The starting design is a 67-residue minibinder with two helices and a connecting loop in its N-terminal portion. It has no well-defined placement on its target, a bacterial ArsR family transcriptional regulator. All structures and binding effects described here are computed, not measured.

Target: MRDVLYLEEIEQAEALLKPQRIEVLRRLAEPRTCTEVAALLGQTPQRVYYHVKRLVEAGLAEQVAERRVRGINEGVYQAGARSYWLSPRLVGRIGRRRVRDELSLGYLLDLVEEVQADIAALDRAAPELPSIGVSGRIRVPPEQRQRFLDELRTTLQDLFTRYGGAEGDAFKIAVACYPDHPGGEPDE

Starting binder: MAKFTKREKRLFRILVSSLKDYPDGGSFVKGFAEFAQALLKELGIDKDPRDFSDEELEEAFEKIEEN

Backbone model:
Amino acid sequence: MRDVLYLEEIEQAEALLKPQRIEVLRRLAEPRTCTEVAALLGQTPQRVYYHVKRLVEAGLAEQVAERRVRGINEGVYQAGARSYWLSPRLVGRIGRRRVRDELSLGYLLDLVEEVQADIAALDRAAPELPSIGVSGRIRVPPEQRQRFLDELRTTLQDLFTRYGGAEGDAFKIAVACYPDHPGGEPDE
Amino acid sequence: MAKFTKREKRLFRILVSSLKDYPDGGSFVKGFAEFAQALLKELGIDKDPRDFSDEELEEAFEKIEEN
Repeated sequence: MRDVLYLEEIEQAEALLKPQRIEVLRRLAEPRTCTEVAALLGQTPQRVYYHVKRLVEAGLAEQVAERRVRGINEGVYQAGARSYWLSPRLVGRIGRRRVRDELSLGYLLDLVEEVQADIAALDRAAPELPSIGVSGRIRVPPEQRQRFLDELRTTLQDLFTRYGGAEGDAFKIAVACYPDHPGGEPDE
Repeated sequence: MAKFTKREKRLFRILVSSLKDYPDGGSFVKGFAEFAQALLKELGIDKDPRDFSDEELEEAFEKIEEN
């Protein structure tokens, strides 16, 4: 089960965003049969199976096992993720005149999503190559803001130039610099 | 002129309805509440859809279809 699943298509959003399906999917955070989910929700197993089938067809849940009970096989299902997000790509296509601010946020969210997916693959592939993570907070006076951004850009460009050749082990570098929730700053 | 496609209008109606009828569902699916509120604001509605009355929901649907 993934930590996050991004809804990339409007059909996935349509499949999930119904109150009854959200409740069914929430009860699939742990692997369960439709009979077990039905008992938790006070619904019939047939009604639950209808919703689970739609979730599986949309790629939002999956069958992870079968369980034999009294000579009958029942599928065991689990949600595909712990949480579901609207993909920035789907959001960015809505409102054809939306421009700079949503596109900038969409780009940052795409970057974060890509890093999460890459790291998850490393965990399964477990190569001997090293990884590092760095996090920190800085304070930049307004008069130094442009200089700081220029220095960051130049430093990264220099690294990409020196190590951007075709030989050697491939590494990915992703950098995000964004405002840290500053409290109560004056309007100017 | 049309601001949204037919599919976008359908997604918007689903988001707004789900947030009103199922507020906890919005916290289960990240970003839906913020996106729905941003779209409602583009339609001149500055209110959280989780607080809509049935009449406000119908008004929102009418504005969605008009755009």

Each mutant is built on the best design so far, the incumbent, and compared with it. Residues belong to the binder unless identified as the target's.

## Mutant 1: L11K, F28R

With L11K in helix 1 and F28R in the loop, predicted binding is weaker. Two hydrophobic side chains become positively charged, but neither design docks reliably enough for contacts to explain the result.

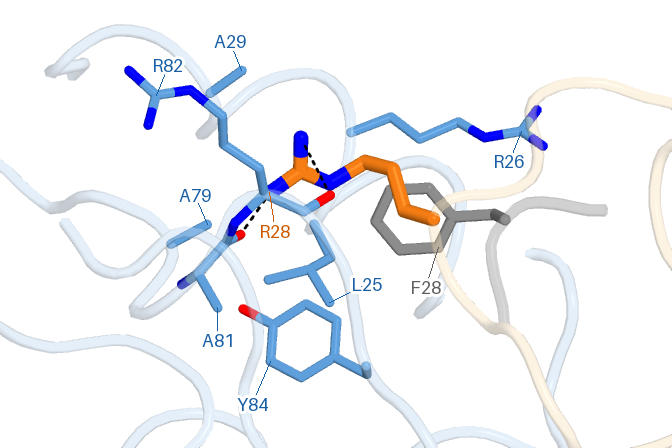
F28R near target L25, R26 and Y84, with the old side chain gray, the new one orange and target residues blue. Only one of the repeated predictions is pictured each time, with dashes for its possible hydrogen bonds; only those that persist from model to model count as bonds in the text.

## Mutant 2: E8I, S18I, F28R

Combining E8I and S18I in helix 1 with F28R scores below the starting design. Placement remains uncertain. Both mutants so far share F28R, although neither isolates it.

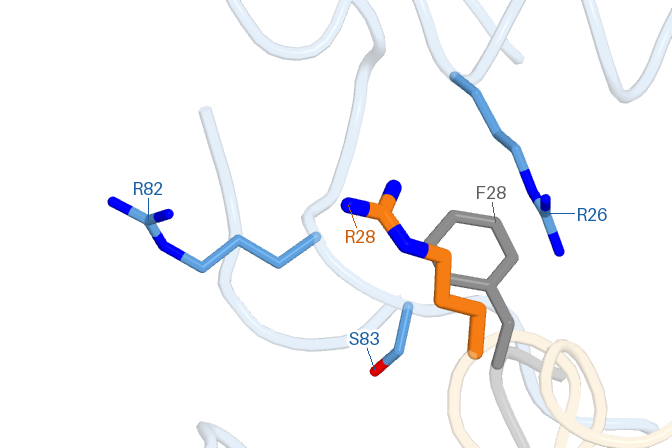
F28R near target R26, R82 and S83, with the old binder laid onto the new pose.

## Mutant 3: F35Y, L39F

With F35Y and L39F in helix 2, predicted affinity rises sharply, and both are carried forward. The binder now has a defined pose: Y35 rests against target L86, V91, V99 and L103, and F39 against target V91 and I94. The larger side chains plausibly cover this hydrophobic patch better, though their contributions cannot be separated.

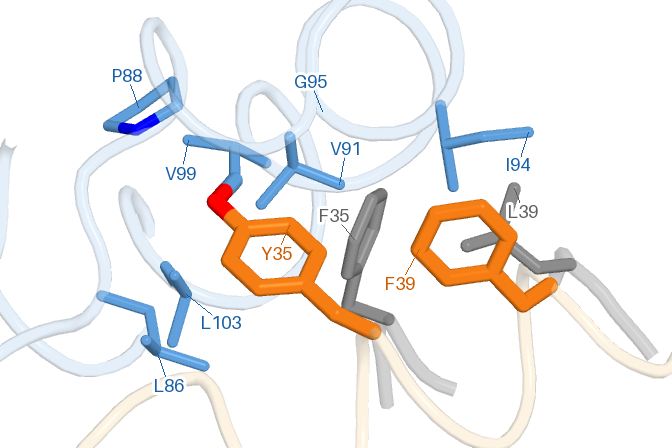
F35Y and L39F near target L86, V91 and I94, with the old binder laid onto the new pose.

## Mutant 4: F32G

F32G, in helix 2, is predicted to stabilize the complex and joins the incumbent. F32 lies against target L17, whereas glycine only grazes target L86. Helix 1 gives up contacts from L11 and S18, but in the loop F28 gains target L16 and V29 gains target L7 and W85. Removing the bulky ring may let the loop settle closer.

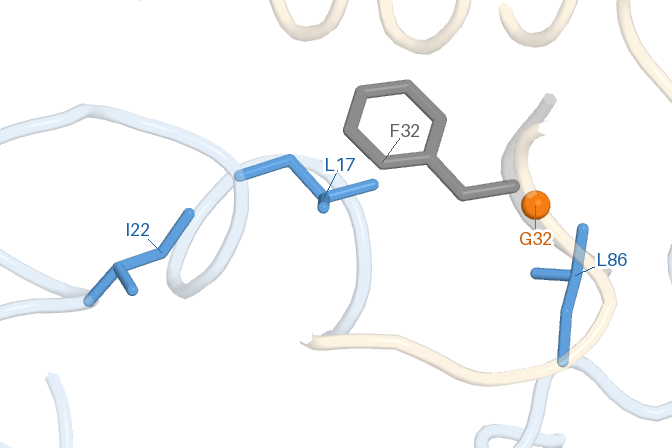
F32G near target L17, I22 and L86.

## Mutant 5: L15I, D24P

The modelled interface deteriorates with L15I and D24P. Either side chain at 15 meets target L86, and loop position 24 makes no lasting contact before or after. Y22, however, loses target P19 and its hydrogen bond to target E23, perhaps because proline constrains the loop.

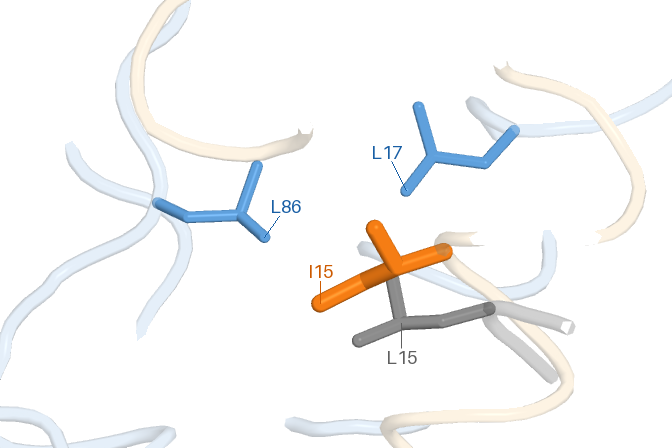
L15I near target L17 and L86.

## Mutant 6: L15R, S18V, E34D

L15R, S18V and E34D make predicted binding much weaker, and the pose becomes uncertain. In the incumbent, L15 touches target L86, S18 touches target L17, and E34 only skims the surface. Putting arginine's charge against a leucine is the likeliest problem.

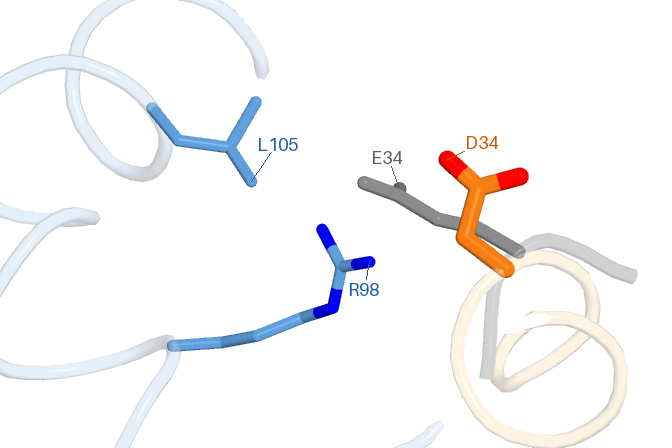
E34D near target R98 and L105, with the mutant laid onto the incumbent's pose.

## Mutant 7: I14Y, Y22I

I14Y with Y22I scores far below the incumbent. The binder shifts, and position 14 in helix 1 trades target I10 and E14 for target K18. In the loop, Y22 covers target P19, I22 and E23 and hydrogen-bonds to that glutamate. Isoleucine, lacking both ring and hydroxyl, hardly reaches the target.

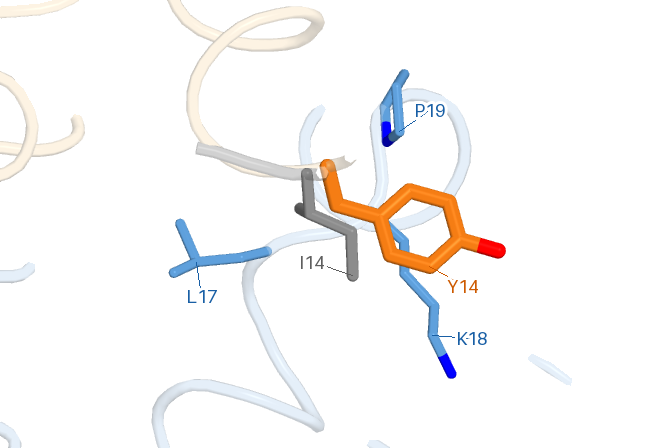
I14Y near target L17, K18 and P19, with the old binder laid onto the new pose.

## Mutant 8: K3R, Y22A, E42R

Together, K3R, Y22A and E42R are predicted to destabilize the complex greatly. Position 3 stays peripheral, while alanine forfeits Y22's contacts. E42 in helix 2 forms salt bridges with target R93 and R97, which would be expected to repel an arginine. In a shifted pose, R42 instead meets target E102 and L103.

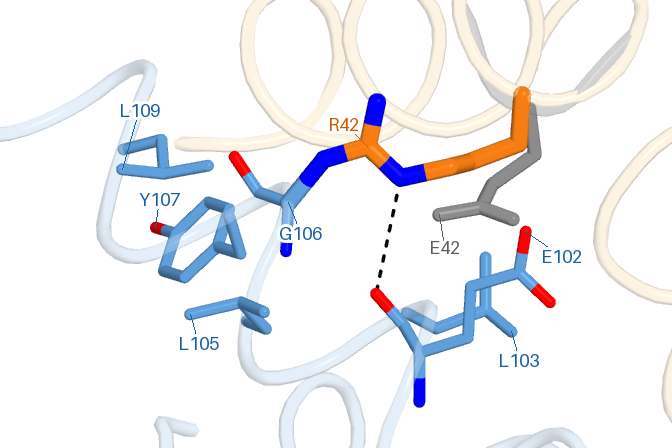
E42R near target E102 and L103, with the old binder laid onto the new pose.

## Mutant 9: I14R, A38W, F39W

With I14R, A38W and F39W, predicted affinity falls. R14 hydrogen-bonds to the backbone of target E14 but loses target I10. W38 reaches target D101, and W39 keeps phenylalanine's partners. Meanwhile L11 loses target V91 and V29 loses target L7, suggesting that the added bulk disturbs hydrophobic packing elsewhere.

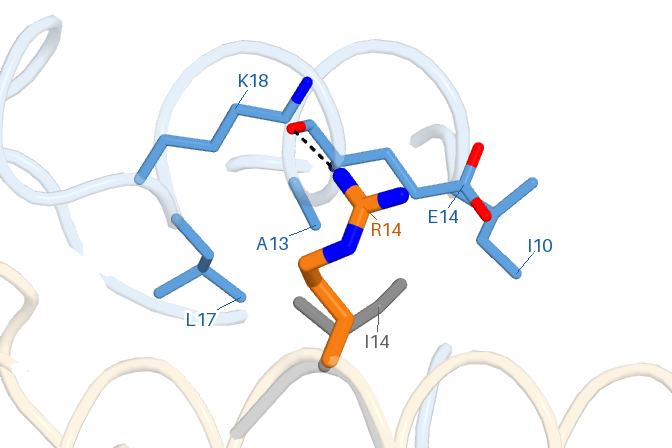
I14R near target I10, E14 and L17.

## Mutant 10: F28Y, E42N

F28Y and E42N weaken predicted binding. Y28 retains target L16, I22, R26 and Y84 but no longer meets target L25. The shorter, neutral N42 loses the salt bridges to target R93 and R97 and the contact with target I94, which may be the greater cost.

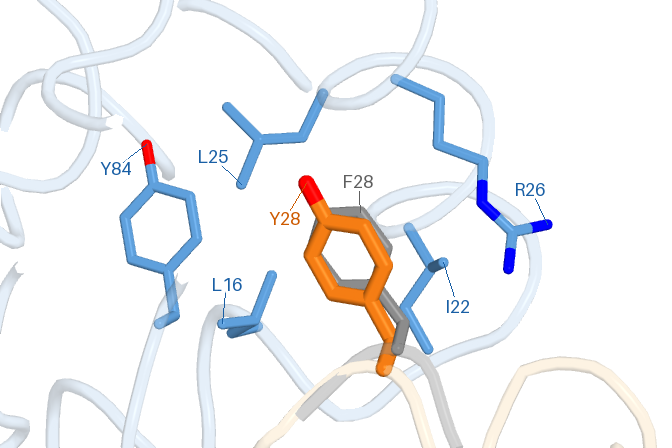
F28Y among target L16, I22, L25, R26 and Y84.

## Mutant 11: R10Y, Y35V, F39V

The combination of R10Y, Y35V and F39V scores below the incumbent. Tyrosine cannot replace the salt bridges from R10, in helix 1, to target E11 and E14. The pose shifts, with V35 only brushing the hydrophobic patch and V39 keeping target V91 but losing target I94. Valine seems too short for these sites.

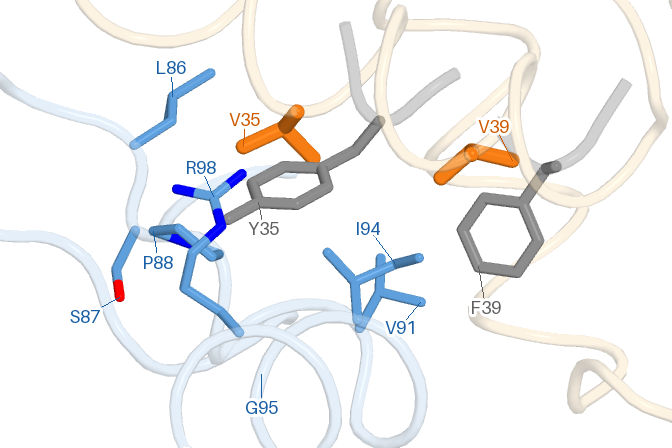
Y35V and F39V near target L86, V91, I94 and R98.

## Mutant 12: Y22M, G25Q

Y22M and G25Q leave predicted affinity essentially unchanged, so the incumbent stays. M22 loses the hydrogen bond to target E23 but lies along target L17, K18, P19 and I22, and this flexible hydrophobic packing may compensate. Loop position 25 remains marginal to the interface.

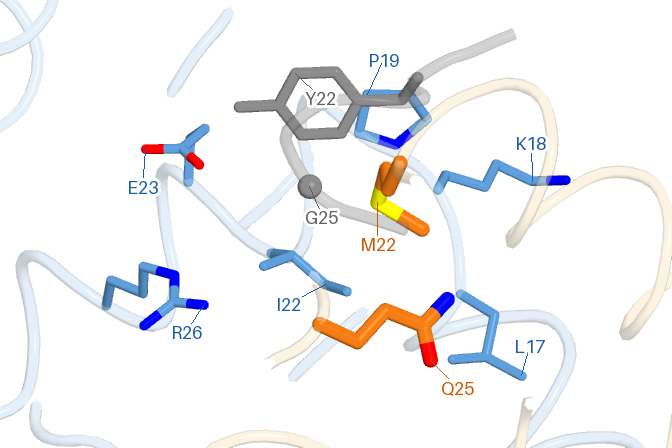
Y22M and G25Q near target P19, I22, E23 and R26.

## Mutant 13: R7Y

R7Y alone lowers predicted affinity. This helix 1 position keeps target L90 and adds target I10, while E42 loses contact with target I94. The contacts offer no clear cause, and show that extra packing at the substituted site need not help overall.

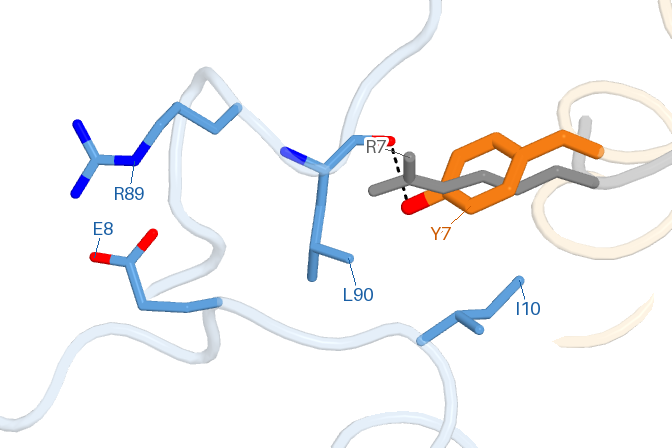
R7Y near target I10 and L90.

## Mutant 14: L11Y, D21L

With L11Y and D21L in helix 1, the modelled interface deteriorates severely, and no reliable pose remains. The incumbent's L11 nestles against target L90 and V91, while D21 only brushes target P19. Crowding by the larger, more polar tyrosine is therefore the more plausible cause.

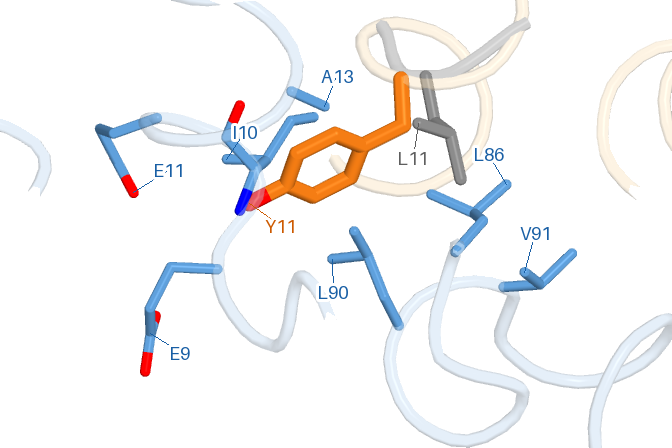
L11Y near target I10, L90 and V91, with the mutant laid onto the incumbent's pose.

## Mutant 15: R7S, Y22E, Q37S

R7S, Y22E and Q37S are predicted to destabilize the complex. The short S7 loses target L90, and position 37 has no steady contact in either form. E22 keeps target P19 but replaces a hydrogen bond with a negative charge beside target E23, probably causing repulsion.

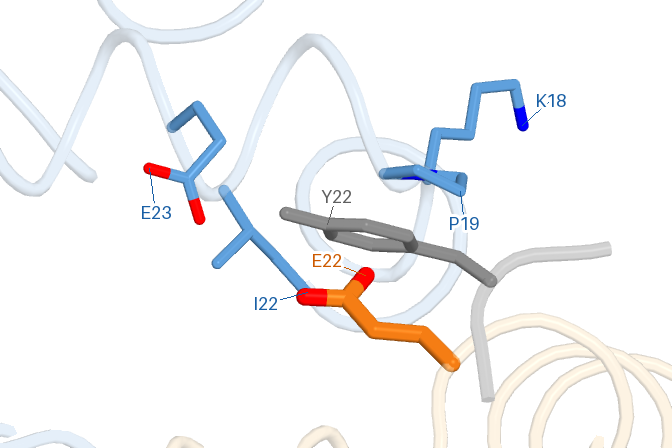
Y22E near target P19, I22 and E23.

## Mutant 16: L15F, F28W

After L15F and F28W, predicted affinity falls steeply and the binder loses its defined placement. Both enlarge residues already in contact, L15 with target L86 and F28 with the surface around target I22 and Y84. One or both sites may lack the room.

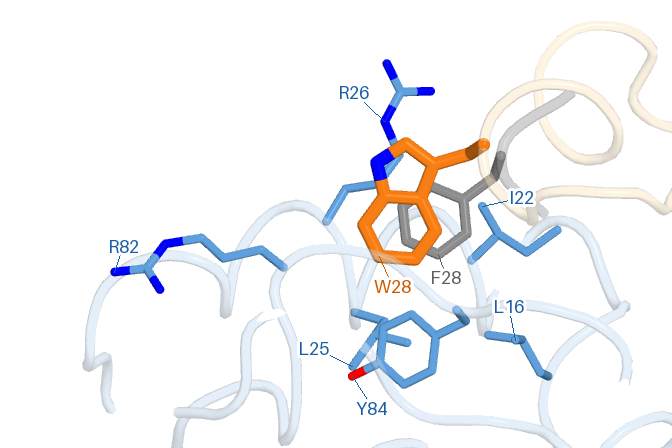
F28W among target L16, I22, R26 and Y84.

## Mutant 17: S18V, K30V, G32V

With S18V, K30V and G32V, predicted binding is stronger, and all three are kept. V18 keeps target L17 and adds target K18. In the loop, V30 preserves lysine's backbone hydrogen bonds to target Y84 and L86 and its contact with target W85. V32 reaches target L17, perhaps filling space that glycine leaves empty and phenylalanine overfills. No single valine can be credited.

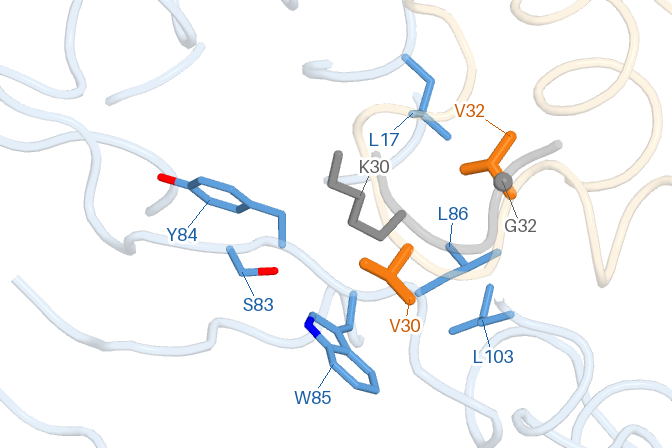
K30V and G32V near target L17, Y84, W85 and L86.

## What the target wants

The best design in the series is mutant 17, which differs from the start by S18V, K30V, F32V, F35Y and L39F and scores far above it.

Final binder: MAKFTKREKRLFRILVSVLKDYPDGGSFVVGVAEYAQAFLKELGIDKDPRDFSDEELEEAFEKIEEN

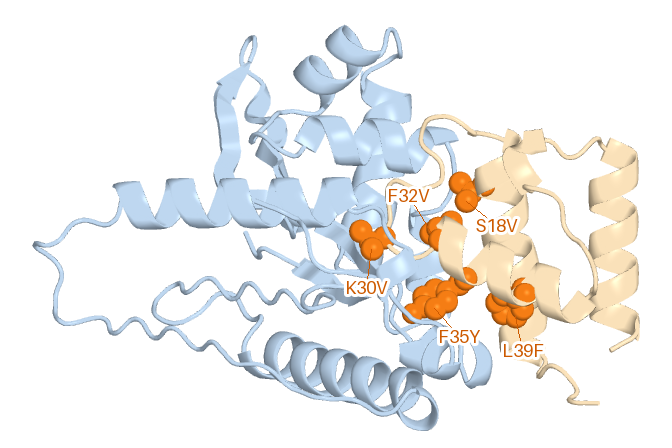
The final complex, with the target pale blue, the binder pale orange and side chains that differ from the start as orange spheres.

The predictions favor hydrophobic side chains sized to each site. Helix 2 does best with aromatic Y35 and F39 over target L86, V91 and I94, and a small residue at 32. In helix 1, aliphatic L11, I14, L15 and V18 cover target I10, L17, L86, L90 and V91. In the loop, F28 and V29 supply packing while the backbone at 30 pairs with the target's strand at Y84 and L86. Position 22 suits tyrosine and appears to tolerate methionine.

Around this core, the predictions favor arginine at 7 and complementary charges, with R10 facing target E14 and E42 facing target R97. They disfavor rings or positive charges at 11, 14 and 15, tryptophan at 28, phenylalanine at 32, valines at 35 and 39, short or acidic residues at 22, and loss of the acid at 42. Most of these preferences are inferred from combined substitutions, since only positions 7 and 32 are varied alone.